Biochemist: The target is a putative toxin from Pseudomonadota, possibly just one domain of it: MREFPEPARQDAGYQLDKVQRGQQPDDFKPMPDIGKGVEEIRVWDDSGTYRVVYTARLADAVYVLHAFQKKTQATSQRDIDLARIRYMELMRGAK

The starting nanobody, numbered sequentially, is: QVQLQESGGGLVQPGGSLTLSCAASGYTFSTYFMGWFRQAPGKENEGVAAISRLGGATTYADSVKGRFTISRDNAKDTVYLRMNSLKPEDTAIYYCASRRFSSGLSPNYDYWGQGTQVTVSS

Structure prediction before any mutation:
Amino acid sequence: MREFPEPARQDAGYQLDKVQRGQQPDDFKPMPDIGKGVEEIRVWDDSGTYRVVYTARLADAVYVLHAFQKKTQATSQRDIDLARIRYMELMRGAK
Amino acid sequence: QVQLQESGGGLVQPGGSLTLSCAASGYTFSTYFMGWFRQAPGKENEGVAAISRLGGATTYADSVKGRFTISRDNAKDTVYLRMNSLKPEDTAIYYCASRRFSSGLSPNYDYWGQGTQVTVSS
């Protein structure tokens, strides 16, 4: 998320704060191919469309797995695979 | 105080066109997302169109795509909704709304205008 333009980063932070407070983000999609409880927040901005893949299933905390600018309408398989790897690492470490 | 004031509503025949305007004051307009919403009698508030802070991105309800165009002029603190090919089902009170954070067509905006009536009838 540090590489997002500042407006998009502030918007994504706002949505993640809502999730930490037990609220639903304004625009999100479940991502079951990555893991249970994994969702994708969608943020749009003048500079483009941004995605943040996260999970809130661990220890009442929100863990960001991957954040990227969307280059096409579909989330690329590369981004899905990276988020899945990080999900598996997070779940293994939580044990 | 933030104020949003809509104008340009009226009665039109099916197939006609209208352009709505919303003048904003009391805040830094260019740092806010803007949206147009509508509510017909007995129906829930429906998002129609939204536009990013500088106008670089827009989104539309499926029911108005290709017919309505949202735009903004940050030098005039004004957002517009150009409505073409109007249908009787477009009849509603139209509201402009403003929010600091990215928001689409969800009615979670912070500031709202008082509304302008659009009636599409033979």

How does it sit?

Structural biologist: All structures and binding effects here are computed, not measured. Binder residues F33, A50, S52, A57 and T59 gather around W44 on a target strand, while the CDR2 backbone hydrogen-bonds to the target's loop residue D46. The binder's R53 forms salt bridges with D11 and D45. In CDR3, F101 lies against the target's helical D11 and Y14, and R99 pairs with D26 in a loop.

Biochemist: With that as our template, is the binder mutation G55L expected to keep, gain or lose binding?

Structural biologist: It is likely to lose a great deal. G55 in CDR2 hydrogen-bonds to the target's D46 through its backbone, and the leucine variant has no reliable placement. The turn may need glycine's flexibility.

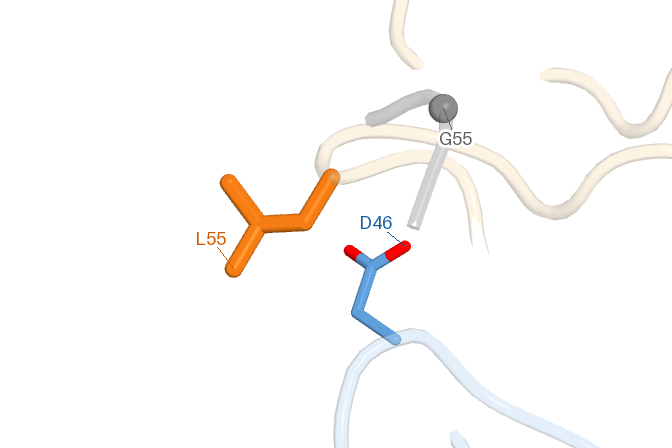
G55L near D46, with the old side chain gray, the new one orange and target residues blue. Only one of the repeated predictions is pictured each time, with dashes for its possible hydrogen bonds; the text counts only contacts that most of the models share.

Biochemist: Does S52K reduce affinity?

Structural biologist: Yes, predicted affinity falls sharply. The CDR2 serine touches the target's W44 and hydrogen-bonds to D46. Lysine leaves the docking uncertain, perhaps because it is too long for that space.

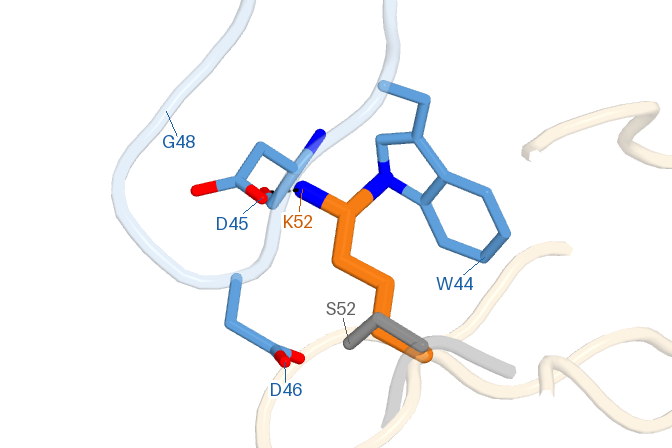
S52K beside target residues W44, D45 and D46.

Biochemist: Is G56K predicted to strengthen or weaken binding?

Structural biologist: To strengthen it, so K56 enters the template. This CDR2 position keeps its backbone bond to the target's D46 and now also rests against it. Positive charge plausibly suits this acidic loop, though no salt bridge appears.

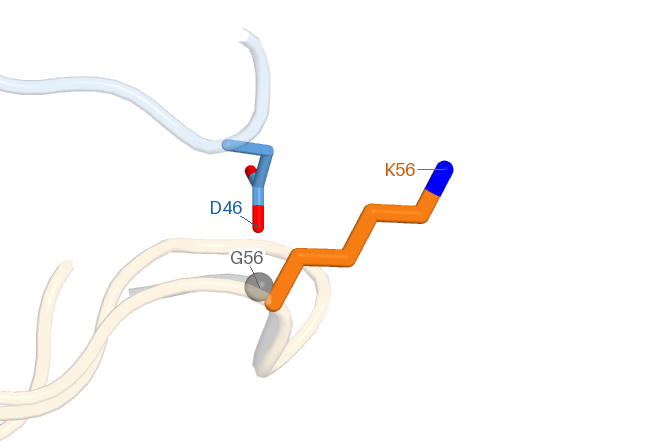
G56K beside the target's D46.

Biochemist: How do K56G, R99K and F101R together change affinity?

Structural biologist: They probably lower it, so the template stands. R101 gains a salt bridge to the target's D11, but the binder's S102 loses its hold there. K99 still pairs with D26 but lets go of Y14, and G56 gives up the extra contact with D46. Undoing the previous gain may explain part of the loss.

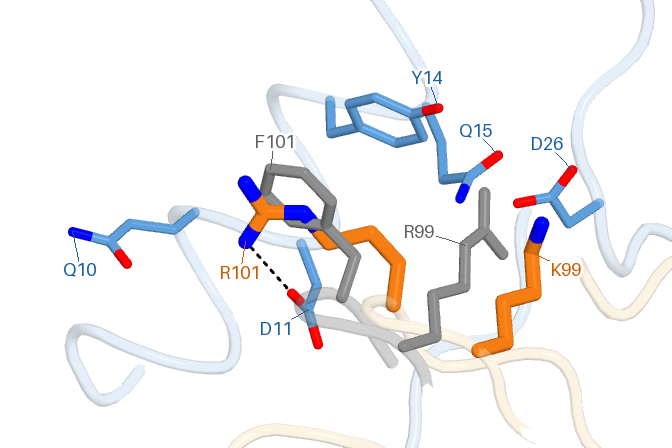
F101R and R99K with target residues D11, Y14 and D26.

Biochemist: Which binds more tightly, the template or a variant with F33N, L54V and S103H?

Structural biologist: The template, by a wide predicted margin. Its F33, in CDR1, leans on the target's W44, L54 contacts D46, and the S103 backbone bonds to W44. The variant finds no dependable fit. Losing an aromatic partner for tryptophan could matter, but the mutations can't be separated.

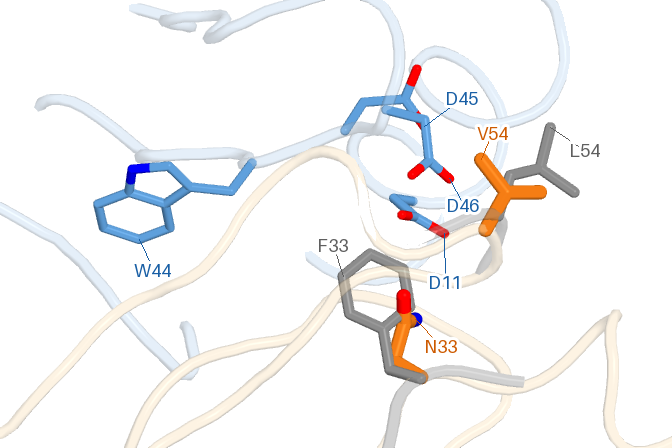
L54V and F33N near target residues W44 and D46.

Biochemist: Do S52R, R99W and S102M bring stronger binding?

Structural biologist: No, modelled binding weakens greatly, and the arrangement becomes unclear. The mutations remove serine's hydrogen bond to the target's D46, arginine's charge beside D26, and a small residue lying against D11. Crowding at 52, as suspected with lysine, might suffice.

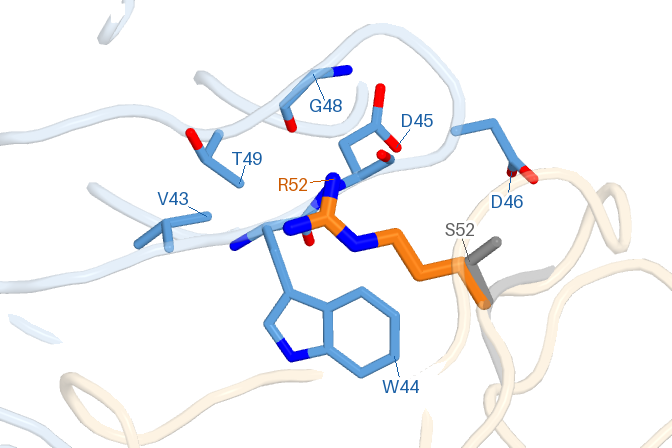
S52R laid onto the earlier design's pose, near target residues W44 and D46.

Biochemist: Should S52A, L54K and S103G keep, gain or lose binding this round?

Structural biologist: They are likely to gain, and all are carried forward. A52 gives up serine's hydrogen bond but nestles against the target's W44, D45 and D46. K54 and G103 preserve their predecessors' contacts. The binder's A57 now reaches D46 and S102 reaches V43, although R53 releases D45, and R99 moves from Y14 and the like-charged K18. Smaller residues may allow closer seating, but none earns individual credit.

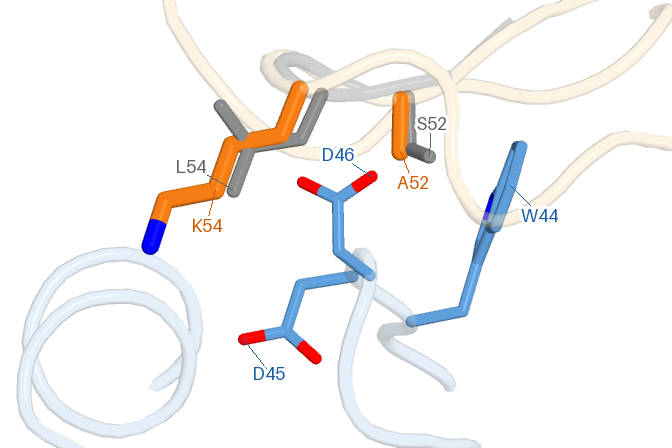
S52A and L54K with target residues W44, D45 and D46.

Biochemist: Does P107I reduce affinity?

Structural biologist: No, computed affinity seems steady, and the template is unchanged. The CDR3 proline has no lasting contact, while isoleucine touches the target's D26, apparently to little benefit.

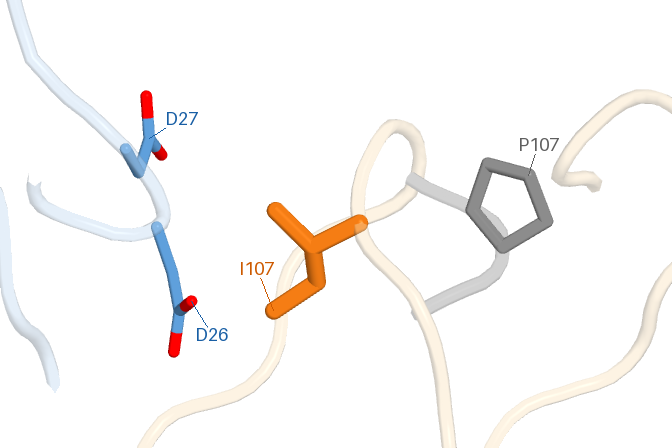
P107I near target residues D26 and D27, with the old binder laid onto the new pose.

Biochemist: Are F101R, P107I and Y109W predicted to strengthen or weaken binding?

Structural biologist: To strengthen it, giving a new template. Like phenylalanine, R101 lies against the target's D11 and Y14, but it adds a salt bridge to D11. Neither I107 nor W109 makes steady contact. The bridge is an attractive explanation, though F101R also appears in an earlier losing combination and is never tested alone.

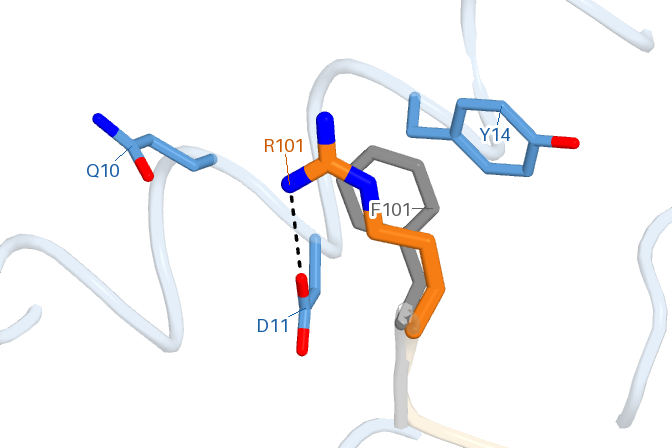
F101R with target residues Q10, D11 and Y14.

Biochemist: How does A52Q change affinity?

Structural biologist: It probably lowers it drastically. Alanine fits against the target's W44, D45 and D46, whereas glutamine yields no trustworthy complex. Since it is uncharged, size looks like the problem it shares with lysine and arginine.

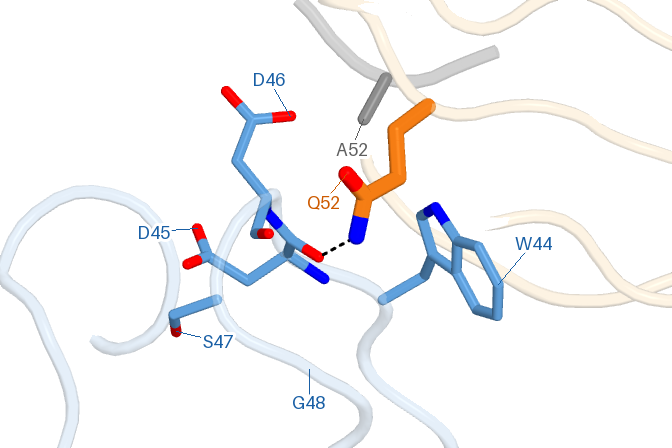
A52Q beside target residues W44, D45 and D46.

Biochemist: Compare the template with I51Y, K56R and A57L combined. Which binds more tightly?

Structural biologist: The template is predicted to, by far. In its CDR2, I51 grazes the target's W44, K56 holds D46, and A57 touches both. The variant cannot be placed with confidence, possibly because the added bulk crowds this loop.

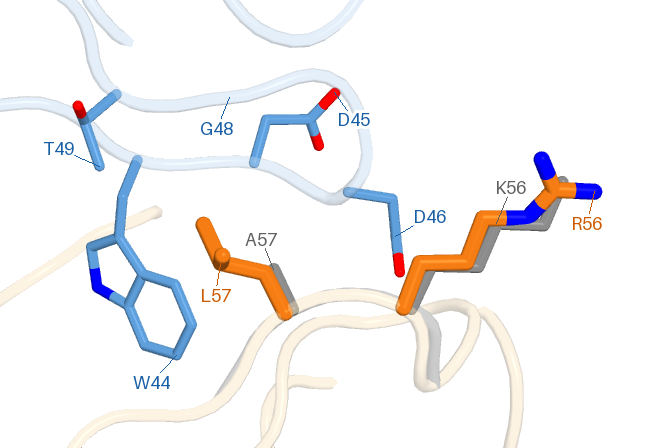
A57L and K56R near target residues W44 and D46.

Biochemist: Does G55Y give stronger binding?

Structural biologist: No, it is expected to be much weaker. Glycine's backbone bonds to the target's D46, and tyrosine, like leucine, leaves the binding mode unresolved. That again suggests a turn intolerant of bulk.

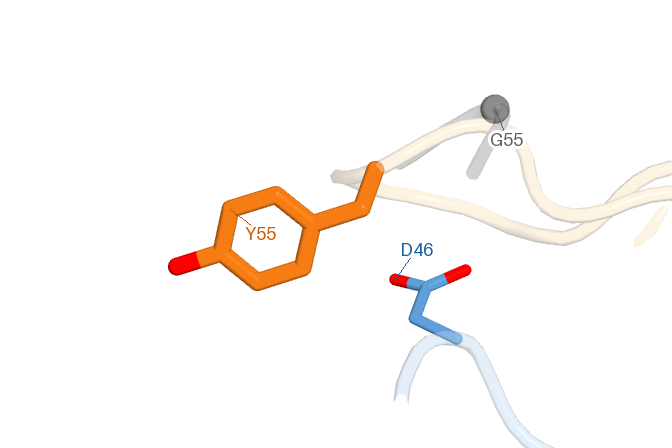
G55Y near the target's D46.

Biochemist: What is expected of F33R, R101K and G104L: keep, gain or lose?

Structural biologist: A large loss is likely, with no settled docking. The mutations remove the ring against the target's W44, shorten the residue pairing with D11, and enlarge a CDR3 glycine that skims D27. Any could contribute.

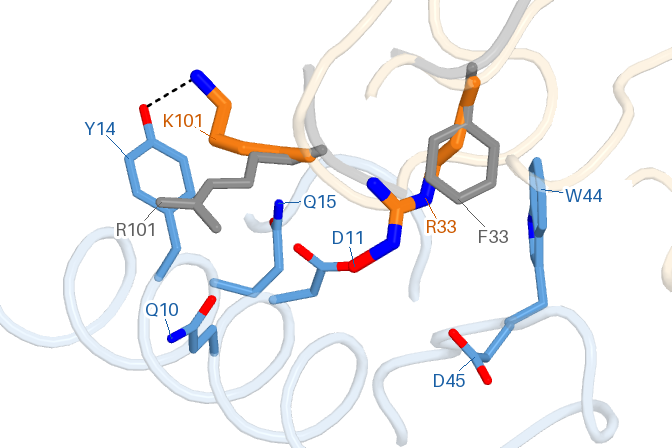
R101K and F33R with target residues D11, Y14 and W44.

Biochemist: Does K54A reduce affinity?

Structural biologist: No, it seems steady in the prediction, and the template keeps lysine. Alanine retains both the backbone bond and the packing with the target's D46, so the charge here appears dispensable.

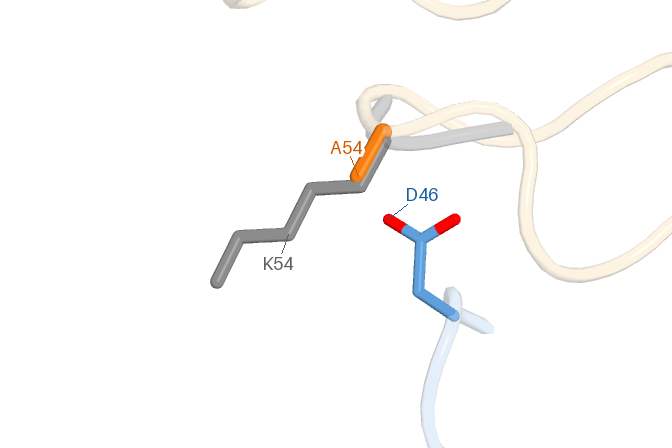
K54A beside the target's D46.

Biochemist: Is N108H predicted to strengthen or weaken binding?

Structural biologist: To strengthen it, and H108 joins the template. Asparagine's hydrogen bond to the target's D26 disappears, and histidine makes no persistent contact. The neighbouring I107 now settles against D26 and D27, so the benefit may come indirectly, through the shape of CDR3.

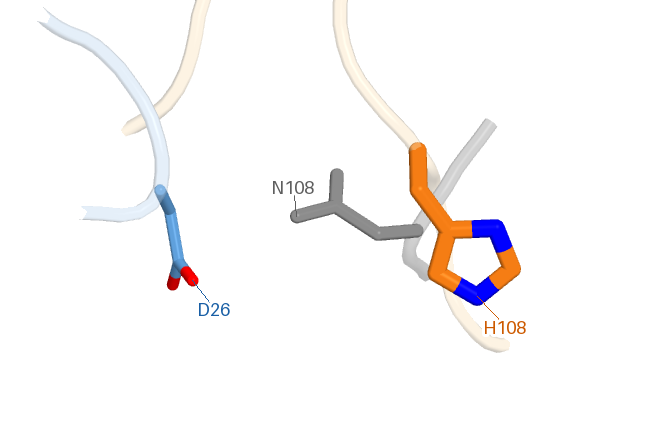
N108H near the target's D26.

Biochemist: How do S102M, G104D and I107E change affinity?

Structural biologist: They probably lower it severely, and no convincing placement emerges. In the template, S102 sits among the target's D11, V43 and W44, the G104 backbone bonds to D27, and I107 touches D26 and D27. The new acids may be repelled by those aspartates, and methionine may be too large.

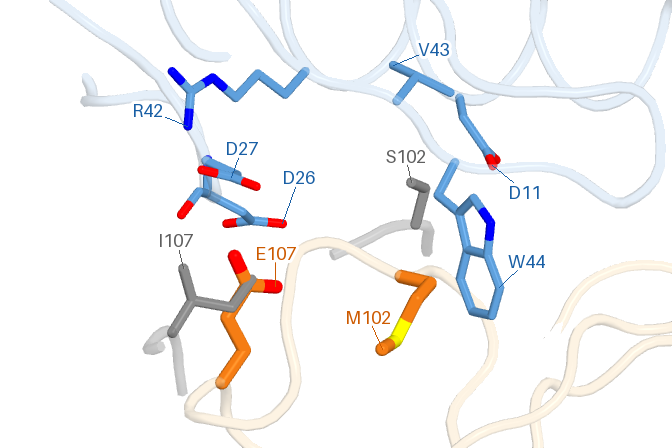
S102M and I107E with target residues D11, D26, D27 and W44.

Biochemist: Which binds more tightly, the template or the variant with K54S, T58I and I107P?

Structural biologist: The template, by a large computed margin. S54 adds a hydrogen bond to the target's D46, the binder's R53 regains D45, and position 58 still only brushes W44. However, P107 abandons D26 and D27, while the binder's A52, A57 and G103 lose contacts with D45, D46 and W44 respectively. The new polar bonds apparently cannot offset the looser fit.

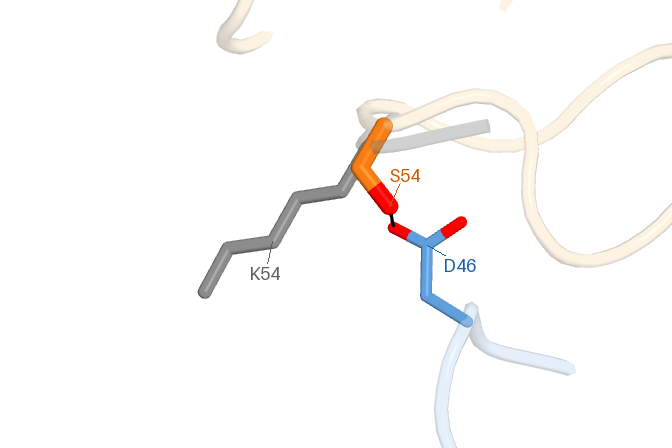
K54S beside the target's D46.

Biochemist: Which design is best overall?

Structural biologist: The one carrying S52A, L54K, G56K, F101R, S103G, P107I, N108H and Y109W. It has a confident modelled interface and is predicted to bind far better than the start: QVQLQESGGGLVQPGGSLTLSCAASGYTFSTYFMGWFRQAPGKENEGVAAIARKGKATTYADSVKGRFTISRDNAKDTVYLRMNSLKPEDTAIYYCASRRRSGGLSIHWDYWGQGTQVTVSS

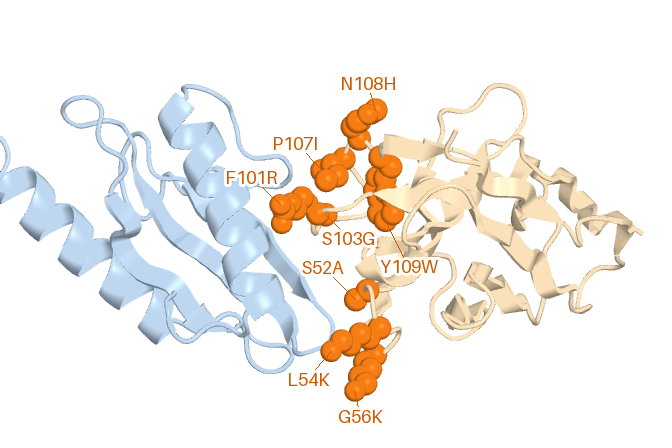
The final complex, with the target pale blue, the binder pale orange and changed side chains as orange spheres.

Biochemist: What does this target want from a binder?

Structural biologist: The predictions favor surrounding its W44 with the binder's F33, A50, A52, A57 and T59, and cradling its D46 with the CDR2 backbone. That means a small residue at 52, glycine at 55 and lysine over glycine at 56, while 54 accepts lysine or alanine. The favored design meets the target's D11 with R53 and R101 and its D26 with R99. It keeps 102 to 104 small, for backbone bonds to D11, W44 and D27, and has histidine at 108, with I107 against the acidic loop.

Above all, avoid bulk at 52 and 55. On weaker evidence from combined mutations, also avoid replacing F33, enlarging 57 or 102, or placing acids opposite the target's D26 and D27.